# Reading an antibody interface on PqqD

The target is coenzyme PQQ synthesis protein D (PqqD) from Janibacter: MTPQTHWTVPRGVGWTEAADDQGRSIIYVAPLPDGPVSVLPDQSAVIWLAAVEGGGDVVDMVADVLGHHTDYVRADVEAFVAELVQRGLLRRE

The starting antibody Fv, with heavy (HC) and light (LC) chains each numbered sequentially: VH: QVQLVQSGAEVKKPGSSVKVSCKASGGDLLKHPLSWVRQAPGQGLEYLGWIWILFRETKYNEKFKGRVTITADKSTSTAYMELSSLRSEDTAVYYCARGLSTRSDRDNKDYWGQGTMVTVSS VL: DVVMTQSPLSLPVTLGQPASISCRSSQSLVTIYGYIYLYWFQQRPGQSPRRLIYKVSNRDSGVPDRFSGSGSGTDFTLKISRVEAEDVGVYYCMQDLENSYTFGQGTKLEIK

Modelled complex:
């Protein structure tokens, strides 16, 4: 049994969700007040929402929404989450 | 226990549209894709599409991509399917369902609404 | 589009005897990691469908062990080892390639 990792947005980081022409999510996230804005479209928005609002099942949720098995997406999803942590936009609990 | 409750039966004229609702209770509609499937009288099951509300992601059966619109309201945990330009062959029971397929190794269960009869009468 | 073809479409069976339902896809359902997203559903008279088998051969919770699924590639089978009266209904296979589902036509199982 794998322990469930929980992700949170660090204090001092703000984010918002917008929609594209197709109604799909785009995430804008930045360290406040003056940090650079990161724009997370497409699969990046999915990963962000799964981490922040999905309750910790990021790889599973991304796999399901993209229509691939977790083995197919795991490395890329984990690498991107690690990048967000390194940039100070997500925190592991 | 997860329950999917659909809106009531409808009688429609050809050329009009119908919008069927599906409201979830006892579970988190945001964290699972919700599918729409129909069944004409005496016929088999036909997939229309799905929505994953959390991600605002939709997929449509190509057969219906020009006539079906699937939407949702996060705040009320309600999904909607609208079928336009109705014809007599669209007469069917329309189901919403959760958990038809999964890519993860997580155990999940399928849940189906009670069905909504839509009758298109000429 | 992936077409799912079931046979037989009508299956009269004597109580206590085995039943076998075939499902064939128009293209291989084997994904690049070897996983196969093929499902079986049961619809009893007057009821909503329910899933019996997920990912070819895994029984859902509460499904009797007399139901089994098998297959790979394009050919899949649902077997009932000993048919009971409660098994009357229509059985559907369903495939899921890239979140685009298709159902077979259905197989009506009846007690003769």
């Amino acid at each position: 049994m794998t322990p469930q990792t929980h992700w949170t947005v660090p204090r001092g980081v703000g984010w918002t969700e917008a929609a594209d022409d197709q109604g799909r999510s785009i995430i804008y996230v930045a360290p406040l007040p003056d940090g650079p804005v990161s724009v997370l479209p497409d699969q990046s928005a999915v990963i962000w929402l799964a981490a922040v609002e999905g309750g910790g099942d990021v790889v599973d949720m991304v796999a399901d929404v993209l229509g691939h098995h977790t083995d197919y997406v795991r490395a890329d999803v984990e690498a991107f989450v690690a990048e967000l942590v390194q940039r100070g936009l997500l925190r592991r609990e | 226990q997860v329950q999917l409750v659909q809106s009531g039966a409808e009688v429609k004229k050809p050329g009009s549209s119908v919008k069927v609702s599906c409201k979830a209770s006892g579970g988190d509609l945001l964290k699972h894709p919700l599918s729409w499937v129909r069944q004409a009288p005496g016929q088999g099951l036909e997939y229309l599409g799905w929505i994953w509300i959390l991600f605002r992601e939709t997929k449509y059966n190509e057969k219906f991509k020009g006539r079906v619109t699937i939407t949702a309201d996060k705040s009320t945990s309600t999904a909607y399917m609208e079928l336009s330009s109705l014809r007599s062959e669209d007469t069917a029971v329309y189901y919403c369902a959760r958990g038809l397929s999964t890519r993860s190794d997580r155990d999940n269960k399928d849940y189906w609404g009670q069905g909504t009869m839509v009758t298109v009468s000429s | 589009d992936v077409v799912m073809t079931q046979s037989p479409l009508s299956l009269p069976v004597t109580l206590g005897q085995p039943a076998s339902i075939s499902c064939r896809s128009s293209q291989s359902l084997v994904t690049i990691y070897g996983y196969i997203y093929l499902y079986w559903f049961q619809q009893r008279p007057g009821q909503s469908p329910r899933r019996l088998i997920y990912k070819v051969s895994n029984r859902d919770s509460g499904v009797p062990d007399r139901f089994s699924g098998s297959g790979s590639g394009t050919d899949f089978t649902l077997k009932i080892s000993r048919v009971e009266a409660e098994d009357v209904g229509v059985y559907y296979c369903m495939q899921d390639l890239e979140n685009s589902y298709t159902f077979g036509q259905g197989t009506k199982l009846e007690i003769k």

All structures and binding outcomes here are computed predictions, not laboratory measurements.

## The HC and LC loops around target D64 and H69

The first step, HC S104Y, likely gives a poorer binder than the starting design, our initial reference. In CDR-H3, the serine rests against target D60. Tyrosine meets target D64 and T70 instead, while neighbouring HC R103 loses its hold on target A63 and D64. The bulky ring may push the loop out of place.

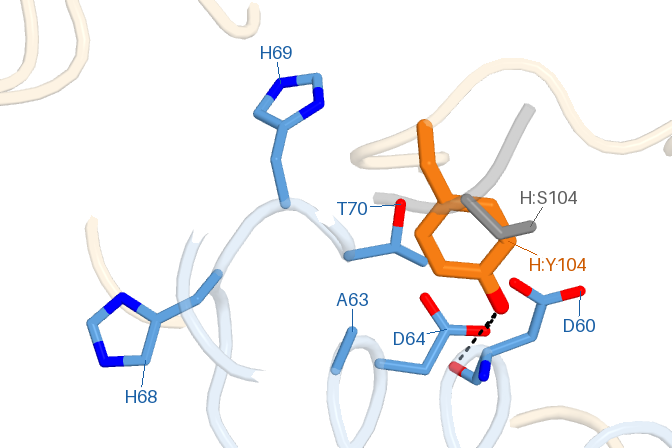
HC S104Y, with the old side chain gray, the new one orange and target residues, including D60, D64 and T70, blue. Here and below, any dashes link polar atoms that lie close in one sampled model; the text follows the consensus of the predictions, so the two can differ.

With LC Y35H, the predicted interaction is essentially unaffected, so the reference stays. Histidine preserves this CDR-L1 position's hydrogen bond to target D71 and adds one to H69. Losses elsewhere, including the salt bridge from HC K74 to target E17, may offset that gain.

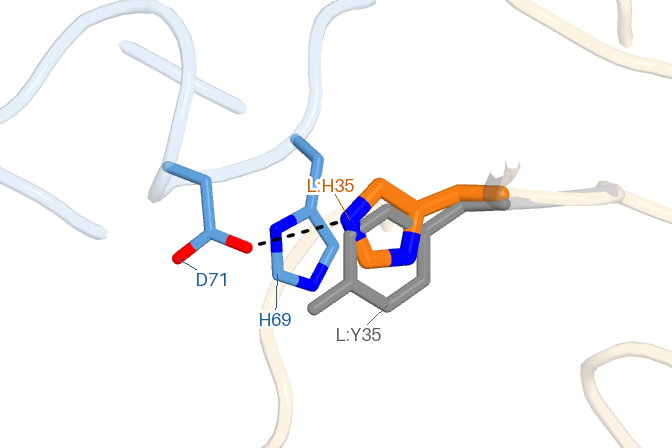
LC Y35H beside target H69 and D71.

The variant combining HC P33I and LC S100T is predicted to be a stronger binder and becomes the reference. In CDR-H1, isoleucine reaches target D64, where proline had no lasting contact. LC position 100, in CDR-L3, stays off the target before and after. Elsewhere, HC R106 gains contact with target M61. Added packing may explain the improvement, but neither edit can be credited alone.

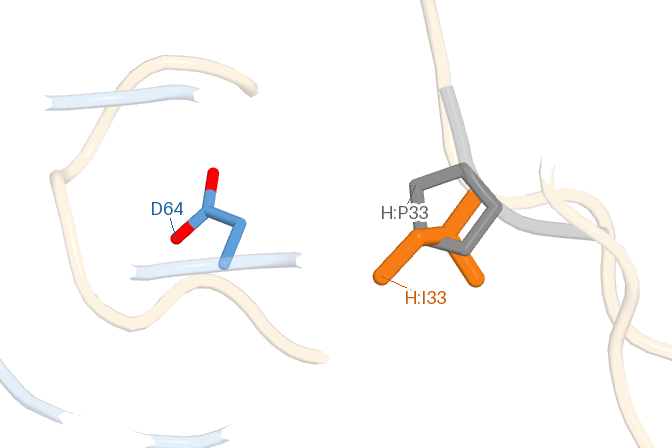
HC P33I beside target D64.

Pairing HC R106S with LC Y33D gives a variant expected to engage the target less strongly than the reference. The CDR-H3 arginine forms a salt bridge with target D57 and lies against D60 and M61, whereas serine only grazes D60. In CDR-L1, aspartate trades tyrosine's contact with target D71 for a hydrogen bond to the H69 backbone. Removing a positive charge and adding a negative one probably suits this acidic surface poorly.

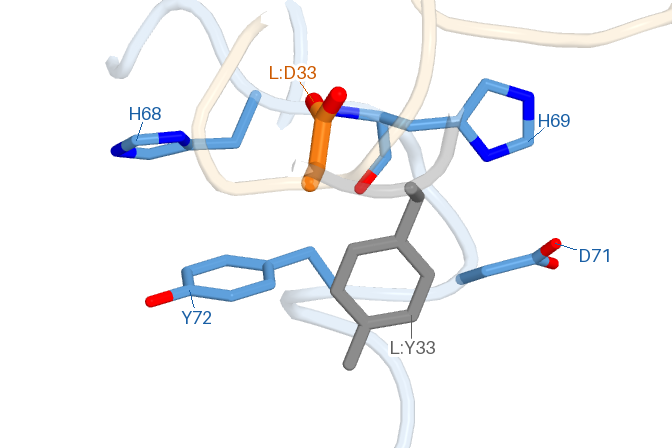
LC Y33D with target H69, D71 and Y72.

LC Y33N alone is likely on par with the reference and is not kept. Tyrosine leans on target D71 and Y72, which asparagine hardly reaches. The ring therefore seems dispensable, suggesting that the previous setback comes from the new negative charge, the missing arginine or both.

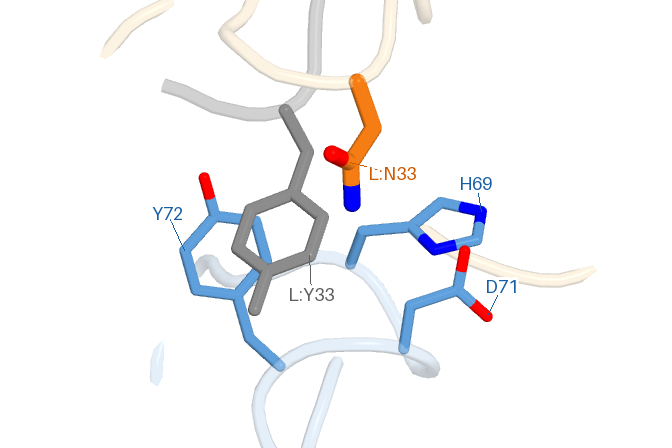
LC Y33N with target H69, D71 and Y72.

The modelled interaction benefits from HC T102R, which joins the reference. The contacts do not readily explain why: threonine skims target D64, and arginine has no steady partner. LC N99 regains a hydrogen bond to the target D64 backbone, but other contacts disappear. An extra positive charge in CDR-H3 may simply complement the acidic residues nearby.

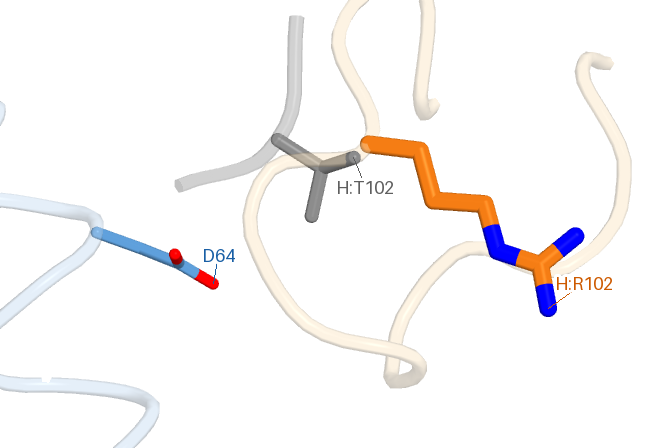
HC T102R near target D64.

## CDR-H2, CDR-L3 and the target helices

The variant with HC F55V and HC R56K is predicted to be a weaker binder than the reference. In CDR-H2, phenylalanine covers a hydrophobic patch formed by the target's helical residues V46, L49, A50, M61 and V65. Valine reaches only V46 and L49. Lysine, though still positive, loses arginine's salt bridge to target E17. Either loss could be responsible.

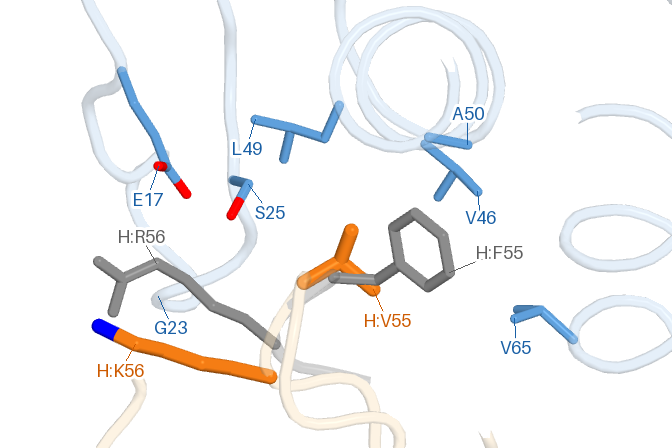
HC F55V and HC R56K with target E17, V46, L49, A50 and V65.

With HC F55Q and HC R56S, the binder is expected to engage the target far less strongly than the reference does. The variant cannot be placed reliably, so its contacts are unknown. Chemically, polar glutamine is a poor substitute for a ring on a hydrophobic patch, and serine has no charge to pair with target E17.

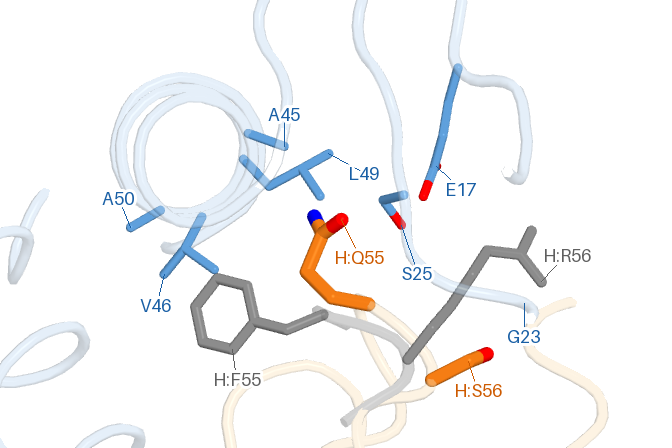
HC F55Q and HC R56S, laid onto the earlier design's pose, near target E17, V46, L49 and A50.

HC L54N together with LC N99A likely makes a far poorer binder than the reference. The CDR-H2 leucine sits against target L49, E53 and M61, while the CDR-L3 asparagine hydrogen-bonds to the target backbone at D64 and V65. No trustworthy binding geometry emerges for the variant. It plausibly sacrifices hydrophobic packing at one site and hydrogen bonding at the other.

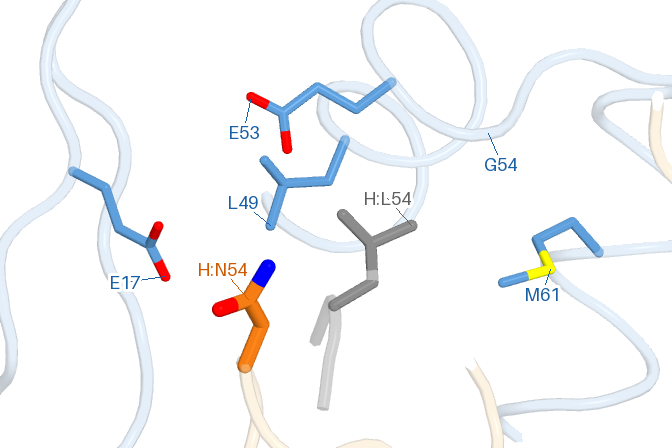
HC L54N with target L49, E53 and M61.

The predicted interaction improves with HC W52Y, and this variant becomes the reference. Tryptophan touches target M61, D64 and V65, and tyrosine keeps only the hydrophobic partners, M61 and V65. No new contact accounts for the gain, though the smaller aromatic ring may fit more comfortably against the helix.

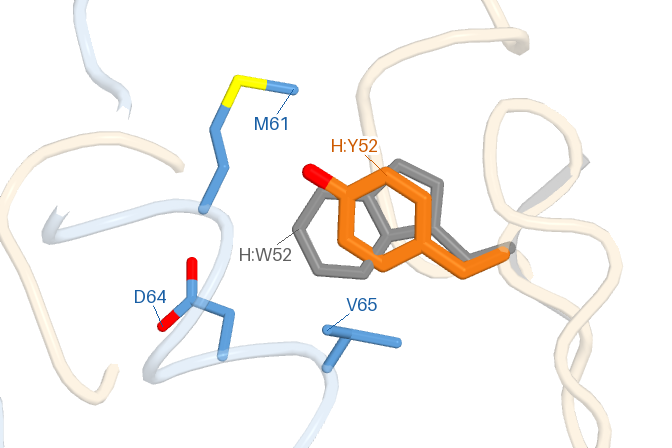
HC W52Y beside target M61, D64 and V65.

The variant carrying HC L54D and LC N99H is computed to be a much weaker binder than the reference. Its placement is too uncertain to read contacts from. Aspartate would put a negative charge where leucine meets target L49 and the acidic E53, and histidine may not reproduce asparagine's hydrogen bonds to the target backbone. The two effects cannot be separated here.

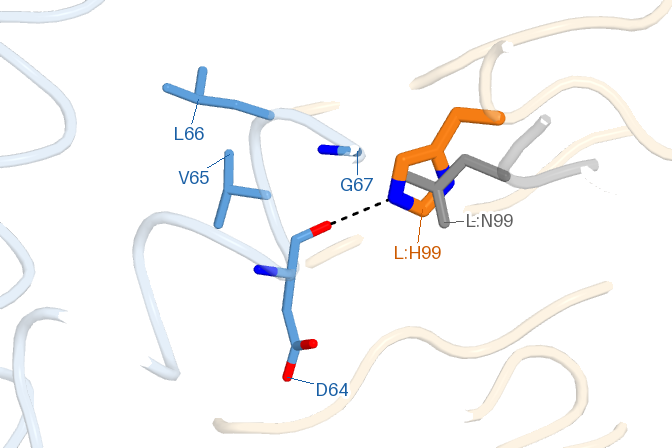
LC N99H with target D64, V65, L66 and G67.

## The target's G67 loop and hydrophobic patch

The HC R103Q variant is expected to engage the target about as strongly as the reference, which stays in place. Arginine and glutamine both rest against target G67. In this design, the CDR-H3 position seems to manage equally well with a long, uncharged side chain.

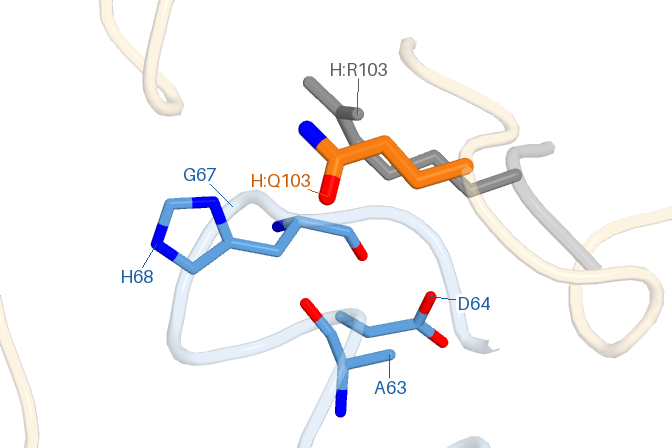
HC R103Q near target D64, G67 and H68.

HC F55I likely yields a far poorer binder than the reference. Isoleucine retains target L49 and V65 but gives up V46, A50 and M61. HC L54 also slips off target L49, and the salt bridge between HC K74 and target E17 breaks. This edit isolates the position and suggests that hydrophobicity alone is not enough: the patch appears to need the reach and flat shape of the ring.

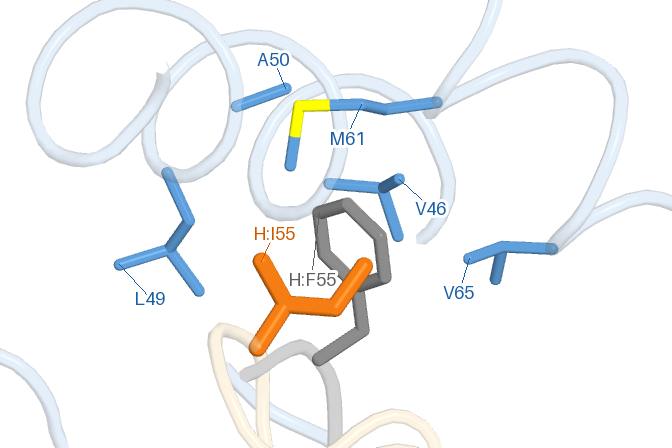
HC F55I with target V46, L49, A50, M61 and V65.

The modelled interaction is little changed by LC Y37H, and the edit is not carried forward. This CDR-L1 tyrosine only brushes target H69, and histidine makes no persistent contact, so there is probably little to lose.

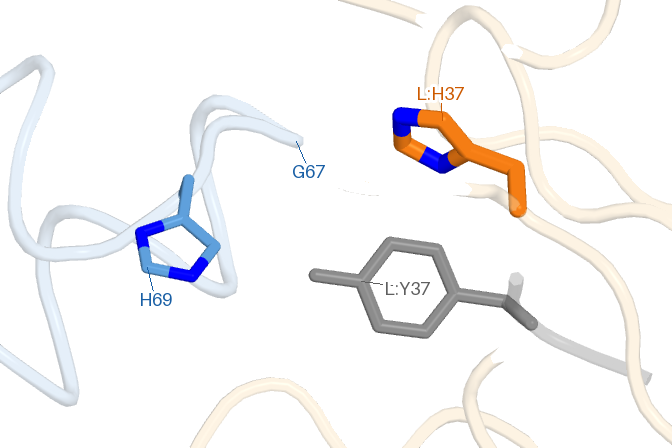
LC Y37H near target G67 and H69.

The variant with HC K31G and HC L54Y is predicted to be a much weaker binder than the reference. Tyrosine keeps leucine's contacts with target L49 and E53 and adds a hydrogen bond to E53, but the salt bridge from framework residue HC K74 to that glutamate disappears. In CDR-H1, lysine lies against target G54 and M61, while glycine scarcely reaches M61. Lost packing, a more flexible loop or crowding by the ring could each contribute.

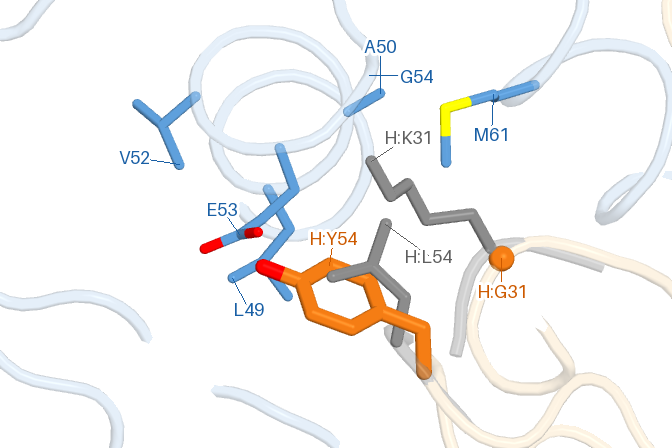
HC K31G and HC L54Y with target L49, E53, G54 and M61.

## The interface as a whole

The best design of the series carries HC P33I, HC W52Y, HC T102R and LC S100T, and is predicted to bind far better than the start, with a confidently modelled interface.

Its sequence is: VH: QVQLVQSGAEVKKPGSSVKVSCKASGGDLLKHILSWVRQAPGQGLEYLGWIYILFRETKYNEKFKGRVTITADKSTSTAYMELSSLRSEDTAVYYCARGLSRRSDRDNKDYWGQGTMVTVSS VL: DVVMTQSPLSLPVTLGQPASISCRSSQSLVTIYGYIYLYWFQQRPGQSPRRLIYKVSNRDSGVPDRFSGSGSGTDFTLKISRVEAEDVGVYYCMQDLENTYTFGQGTKLEIK

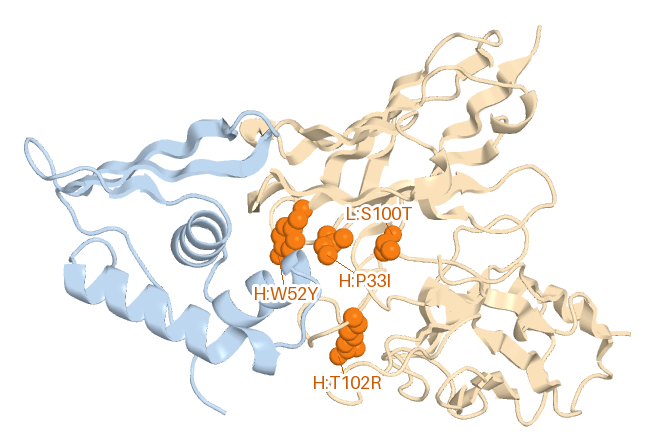
The final complex, with the target pale blue, the binder pale orange and side chains that differ from the start as orange spheres.

The predictions favor a binder that covers the hydrophobic face of the target's helices with CDR-H2. The clearest preferences are phenylalanine at HC 55 and tyrosine over tryptophan at HC 52. Leucine at HC 54, lysine at HC 31 and an asparagine at LC 99 that bonds to the target backbone also look worth keeping, although that evidence comes from paired edits.

Around this core, the predictions favor positive charge facing the acidic surface: HC R56 and HC K74 by target E17, HC R106 by target D57, and arginine at HC 102. HC 103 and LC 33, 35 and 37 tolerate the polar replacements tried singly. The changes to avoid are smaller or polar side chains at HC 55, a bulky ring at HC 104 and, more tentatively, new negative charges near target E53 or D71.